Fitting a nanobody to a SHOCT domain-containing protein

How do you grip a helical surface where greasy side chains sit among charged ones? Nonpolar patches need covering, yet any polar group buried along the way needs a partner to replace its water. That is the problem posed by our target, a SHOCT domain-containing protein from Alphaproteobacteria. Every structure here is predicted, and every binding verdict is computed from those models rather than measured.

Here is the target: MSRLTTAERDALPDSAFALPGRRYPIPDETHARDALARASEMLHRGDLTQEEYDTIVRRARAVLGED

And here is the starting nanobody: QVQLQESGGGLVQAGDSLRLSCTTSGSGFSIEEIGWFRQAPGEEREFGASIFSPYIKIYADSVKGRFTISRDNAKNTVYLQMNSLKAEDTAVYYCAAHVRRRGSDSTPTMYWGQGTQVTVSS

Predicted starting complex, target first:
Amino acid sequence: MSRLTTAERDALPDSAFALPGRRYPIPDETHARDALARASEMLHRGDLTQEEYDTIVRRARAVLGED
Amino acid sequence: QVQLQESGGGLVQAGDSLRLSCTTSGSGFSIEEIGWFRQAPGEEREFGASIFSPYIKIYADSVKGRFTISRDNAKNTVYLQMNSLKAEDTAVYYCAAHVRRRGSDSTPTMYWGQGTQVTVSS
């Protein structure tokens, strides 16, 4: 149930995404955890910049209630 | 500056358990993420599991339910408990950490250990 349908994704405000362009949805704790795993993997693969990774981590941690 | 040293790899049988350890050393840094990647022969290095400080634990789907990551801050050590091992878990396991220098505007840096071999025979 952590996957978003197209309709559910479209209903989210821009603030529910960790990166510009509505990338890396973080509307709740489950998605925030998924975003962290994906960010770590994509950084290693070279498909994410260090700055993008840092932004995703910071914002996902805020959803999870940790600093 | 920051060093990561893995231990605990070896040859085991399918169905066995094995615990990997990663000890960090250095000072003046905070660890934002620390965990494990693995690389099977002829494959790309893939994410296994990590801890985003202080206690957020993240697992790749391929290991969920079989592997458990944990951290002992008093020992500066992160553990990967690997249960129900399969032949496809055979790989070099690398400890990796994303580290930020305290009191600095430096860009955070990813550090890697040298790797420890895990071989699971059927």
């Amino acid at each position: 149930m952590s996957r978003l349908t197209t309709a559910e994704r479209d209903a989210l405000p821009d603030s529910a995404f960790a990166l510009p362009g509505r990338r890396y949805p973080i509307p709740d704790e489950t998605h925030a955890r998924d975003a962290l795993a994906r960010a770590s993997e994509m950084l290693h693969r070279g498909d994410l910049t260090q700055e993008e990774y840092d932004t995703i981590v910071r914002r996902a941690r805020a959803v999870l209630g940790e600093d | 500056q920051v060093q990561l040293q893995e231990s605990g790899g070896g040859l085991v049988q399918a169905g066995d358990s094995l615990r990997l350890s990663c000890t960090t050393s250095g000072s003046g840094f905070s660890i934002e993420e620390i965990g494990w990647f693995r690389q099977a022969p002829g494959e790309e290095r893939e994410f296994g599991a990590s801890i985003f400080s202080p206690y957020i634990k993240i697992y790749a789907d391929s290991v969920k339910g079989r592997f458990t990551i944990s951290r002992d801050n008093a020992k500066n050590t992160v553990y990967l408990q690997m249960n129900s091992l399969k032949a496809e878990d055979t790989a070099v396991y690398y400890c990796a950490a994303h580290v930020r220098r305290r009191g600095s505007d430096s860009t955070p840096t990813m550090y890697w250990g040298q790797g420890t071999q895990v071989t699971v025979s059927s």

Numbering runs sequentially along each chain, with no antibody scheme. Swaps always belong to the binder, and we compare each variant with the parent sequence, meaning the best design so far.

Variant 1. Once E33T is introduced, the predicted interaction weakens. In CDR1, E33 hydrogen-bonds to target S40 and Y53, whereas the threonine variant cannot be placed reliably. Threonine is probably too short to bridge those hydroxyls.

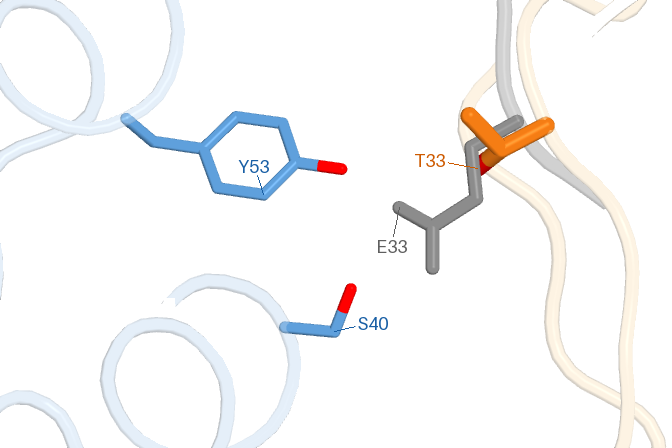
E33T beside target S40 and Y53, with the old side chain gray, the new one orange and target residues blue. Each close-up shows one of several predicted models, with close polar atoms joined by dashes; the text goes by what most predictions agree on, which may be fewer bonds.

Variant 2. With F52W, affinity will probably decrease. F52, in CDR2, rests against target L36 and V57, a natural nonpolar seat for a phenyl ring. Tryptophan leaves the binding mode uncertain, perhaps because its larger ring does not fit.

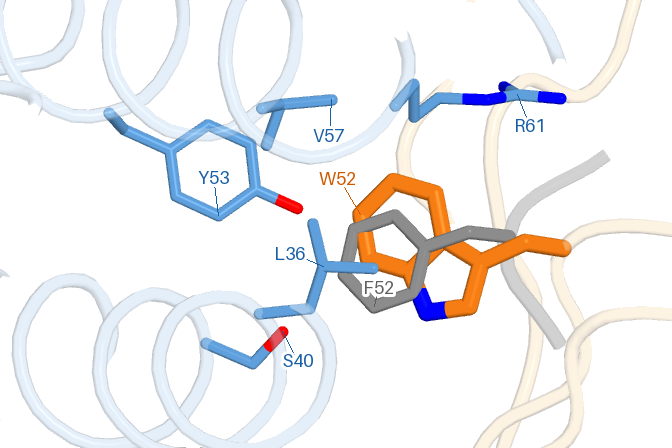
F52W with target L36, S40, Y53, V57 and R61.

Variant 3. E32H against the parent sequence is a predicted tie. This CDR1 glutamate only grazes target R61, and histidine finds no lasting contact, so there seems little to lose. Elsewhere, binder I56 meets target R61, while binder P108 loses its backbone hydrogen bond to target Q50.

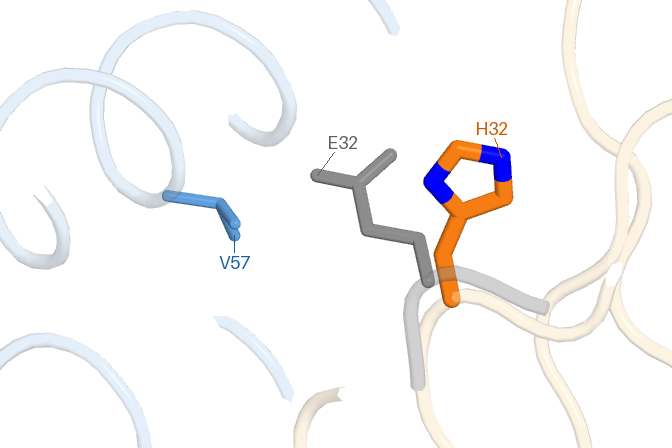
E32H near target V57.

Variant 4. For F52T, modelled binding heads downward. No dependable complex emerges. A small, polar threonine presumably cannot cover target L36 and V57 as the ring does.

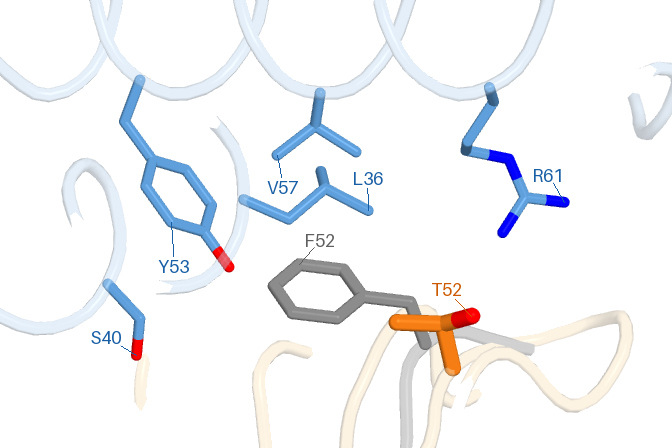
F52T, laid onto the earlier design's pose, with target L36, S40, Y53, V57 and R61.

Variant 5. Affinity following E32Q/F52L/P54L/I58S is predicted to be lower. E32 and P54 are marginal contacts, but F52 covers its nonpolar patch and I58, also in CDR2, lies against target R33, L36 and A37. Disturbing both could be costly, though with the pose unresolved we cannot blame any one swap.

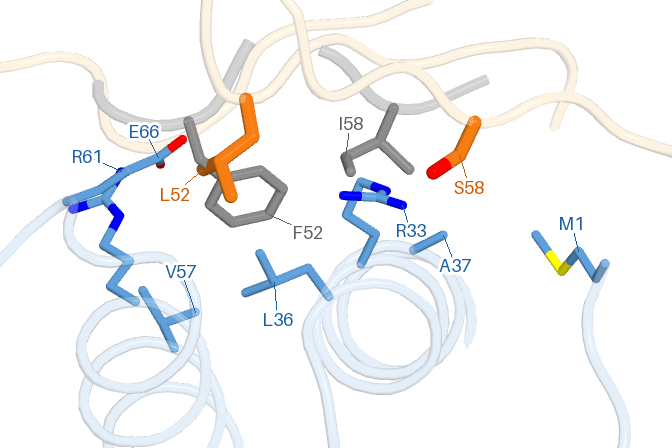
F52L and I58S amid target residues including R33, L36, A37 and V57.

Variant 6. The call for E33P/S53T/Y55K/R100Y is that predicted binding is down. In the parent sequence, E33 makes its hydrogen bonds, the S53 backbone bonds to target R61, Y55 brushes target E66, and R100 in CDR3 forms a salt bridge with target D54. The variant has no trustworthy pose. Losing the charged side chains is a plausible cause, but nothing is isolated.

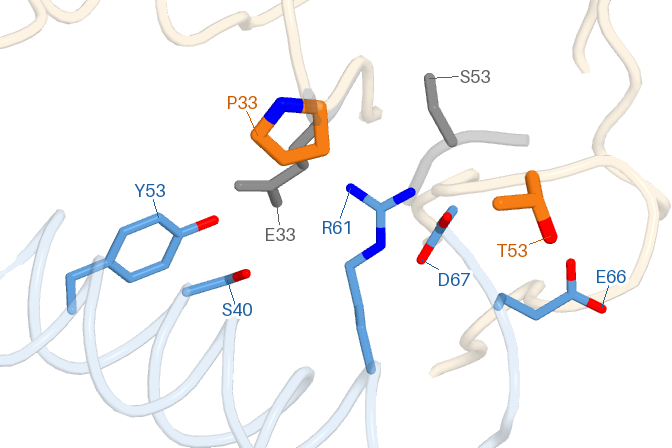
S53T and E33P with target S40, Y53, R61, E66 and D67.

Variant 7. Once F52Y/P54F/Y55I/I56A reshapes CDR2, the modelled interaction weakens, and its geometry becomes uncertain. Tyrosine brings a hydroxyl to the nonpolar seat, and alanine removes most of the side chain lying against target L64 and E66. Either might hurt, as might replacing the lightly touching P54 and Y55.

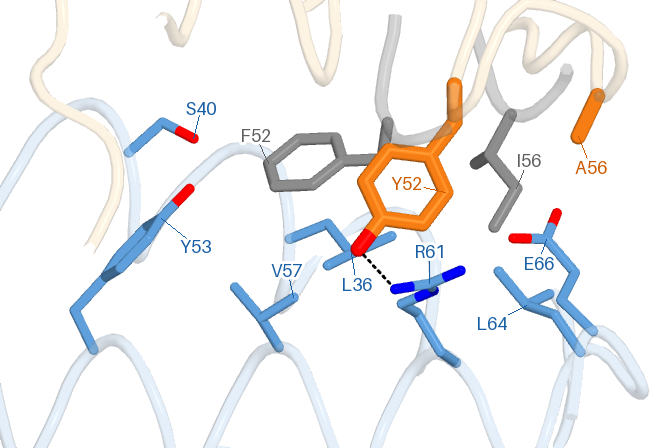
F52Y and I56A amid target residues including L36, V57, L64 and E66.

Variant 8. With I58W, affinity will probably decrease. Isoleucine nestles against the target helix at R33, L36 and A37, while tryptophan yields no credible placement. I infer that there is too little room for an indole.

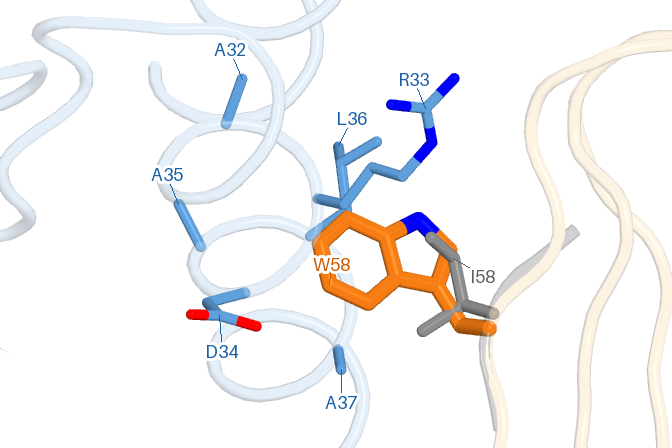
I58W, laid onto the earlier design's pose, beside target residues A32 through A37.

Variant 9. M110R against the parent sequence: the predicted advantage goes to the variant. In CDR3, methionine skims target L43, and arginine skims both L43 and H44. Binder I56 gains target R61 and binder P108 loses its bond to target Q50, but the same shifts accompanied the tie in variant 3. The contacts do not really explain this gain. We carry M110R forward.

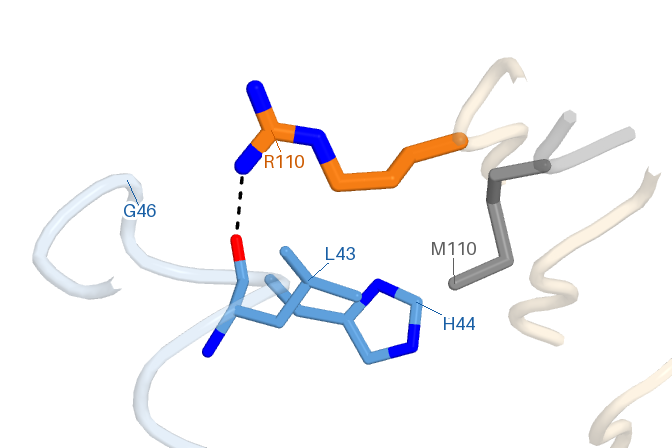
M110R near target L43, H44 and G46.

Variant 10. For Y55W, computed binding heads upward. Tyrosine only brushes target E66 and D67, whereas tryptophan lies against E66 and hydrogen-bonds to it. A broad ring with an NH donor plausibly suits this acidic loop. Meanwhile, binder E33 trades target Y53 for H44, and binder T109 bonds to target Q50 as P108 leaves it. Y55W joins the parent sequence.

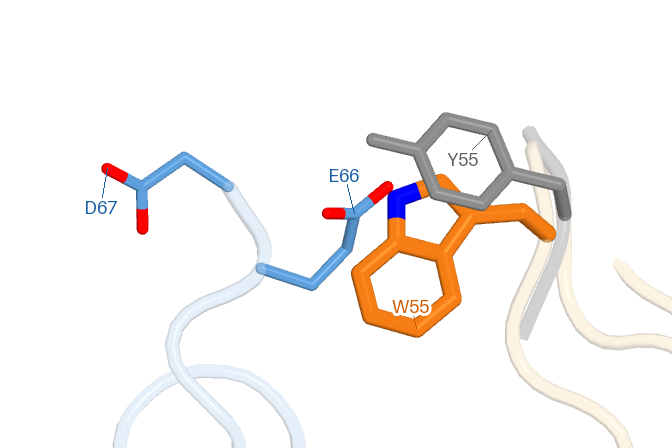
Y55W beside target E66 and D67.

Variant 11. Affinity following K57I is predicted to be lower. This CDR2 position loses its backbone hydrogen bond to target R33, keeping only a faint touch. Binder E33 switches back from target H44 to Y53, binder F52 loses target Y53, and binder T109 loses target Q50. In this setting, the swap may shift how the loops sit.

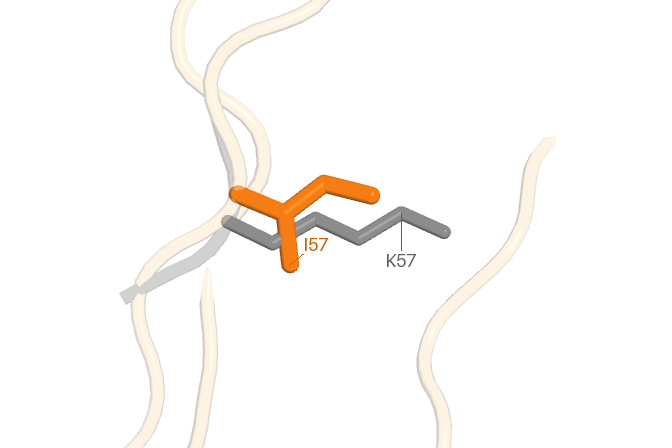
K57I, with no target residue close enough to be drawn.

Variant 12. The call for E32V is that predicted binding is flat. Glutamate has no stable contact here, and valine just reaches target Y53, apparently too lightly to matter. The parent sequence stands.

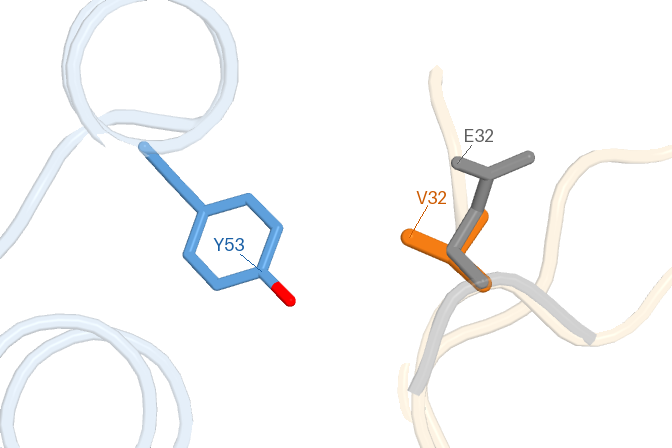
E32V near target Y53.

Variant 13. Once E32V/K57I/H98N is introduced, the predicted interaction strengthens greatly. V32 grazes target Y53 and V57, and I57 again lacks the bond to target R33. In CDR3, H98 touches target L43 and Y53 and bonds to Q50; the smaller asparagine instead bonds to Y53 while lying against it. Binder E33 returns to target Y53, and framework R45 engages target H44. Individually, E32V ties and K57I loses, which points to H98N or to cooperation among the swaps, but H98N is never tested alone. We keep all three.

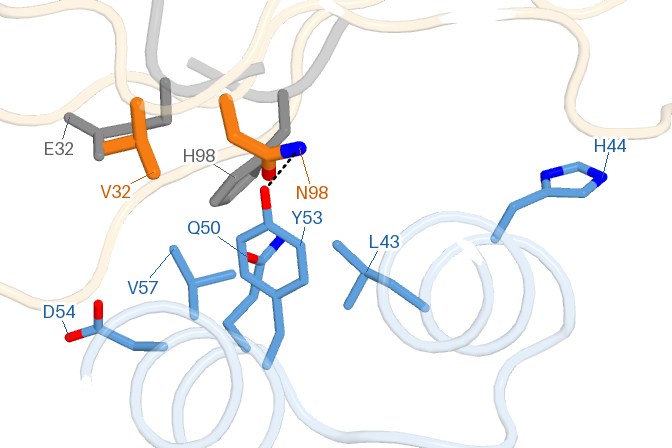
H98N and E32V with target L43, H44, Q50, Y53, D54 and V57.

Variant 14. With S53G, affinity will probably stay put. Glycine gives up serine's hydrogen bond to target E66, and the binder F52 backbone lets go of target R61. Binder P54 and I56 settle against E66 and R61 respectively, which may compensate. The parent sequence is unchanged.

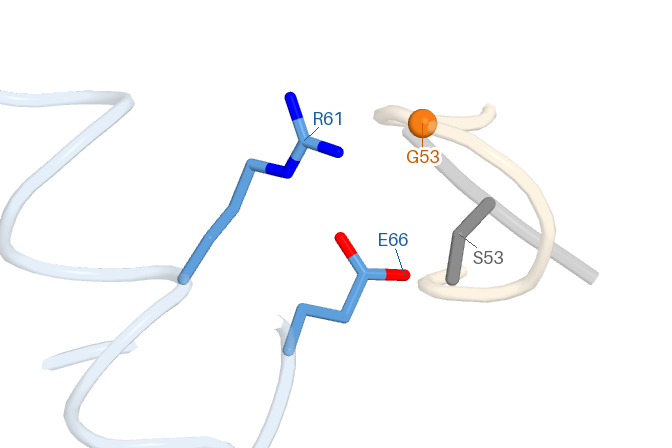
S53G near target R61 and E66.

Variant 15. S53G/W55S/I58V/P108S against the parent sequence: the predicted advantage goes to the variant. G53 drops the bond to target E66, but S55 makes one in place of tryptophan's packing. V58 keeps isoleucine's partners, and the binder I57 backbone bonds to target R33. In CDR3, proline's packing against target Y53 and D54 gives way to serine's backbone and side-chain bonds with D54, chemistry that suits a carboxylate. Binder R100 also escapes the like charge of target R58, though binder N98 loses its bond to target Y53. S53G alone is neutral, and we cannot apportion the credit further. All four stay.

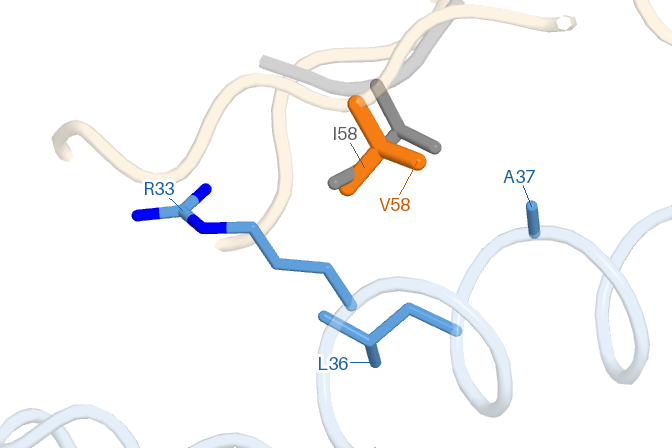
I58V against target R33, L36 and A37.

Variant 16. For F52V, predicted binding heads downward. Valine touches target L36 and R61 but loses V57. Being nonpolar is apparently not enough: the side chain seems to need phenylalanine's reach and shape.

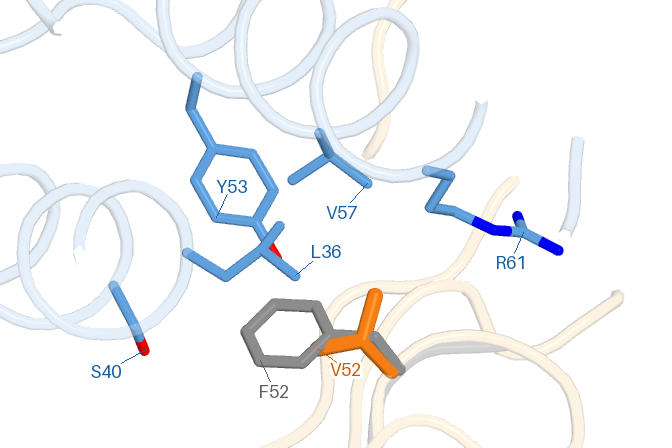
F52V with target L36, S40, Y53, V57 and R61.

Our best design is therefore variant 15, with a confidently modelled interface and predicted binding far better than at the start. It carries E32V/S53G/Y55S/K57I/I58V/H98N/P108S/M110R.

Its sequence is: QVQLQESGGGLVQAGDSLRLSCTTSGSGFSIVEIGWFRQAPGEEREFGASIFGPSIIVYADSVKGRFTISRDNAKNTVYLQMNSLKAEDTAVYYCAANVRRRGSDSTSTRYWGQGTQVTVSS

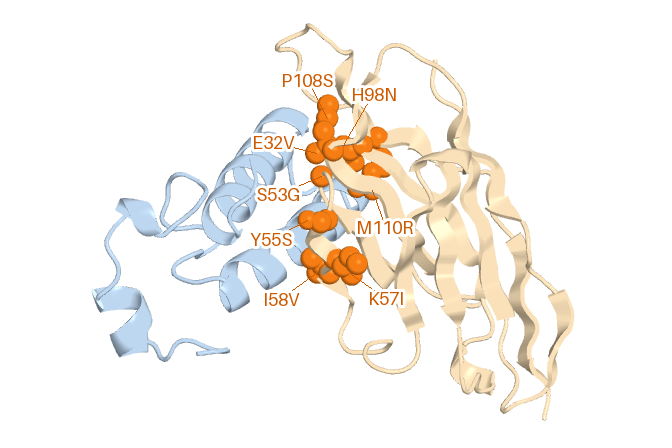
The final complex, with the target pale blue, the binder pale orange and side chains that differ from the start as orange spheres.

So what does this target want? The predictions favor phenylalanine at binder position 52, spanning target L36 and V57, and a compact aliphatic residue at 58, against target R33, L36 and A37. Binder I56 covers target L64, while framework F37, F47 and W112, never varied, line the helix from target A37 to H44.

Around that core, the models favor well-placed polar partners. Binder E33 bonds to target S40 and Y53, and a donor at 55, tryptophan or serine depending on context, meets target E66. In the final model, binder R110 bonds to target S40, N98 to target Q50, and both R100 and S108 to target D54, although the roles of these last three are never isolated.

The predictions argue against replacing F52, shortening E33 or putting a bulky ring at 58. Position 32 appears tolerant, and isoleucine at 57 fares well only alongside other swaps.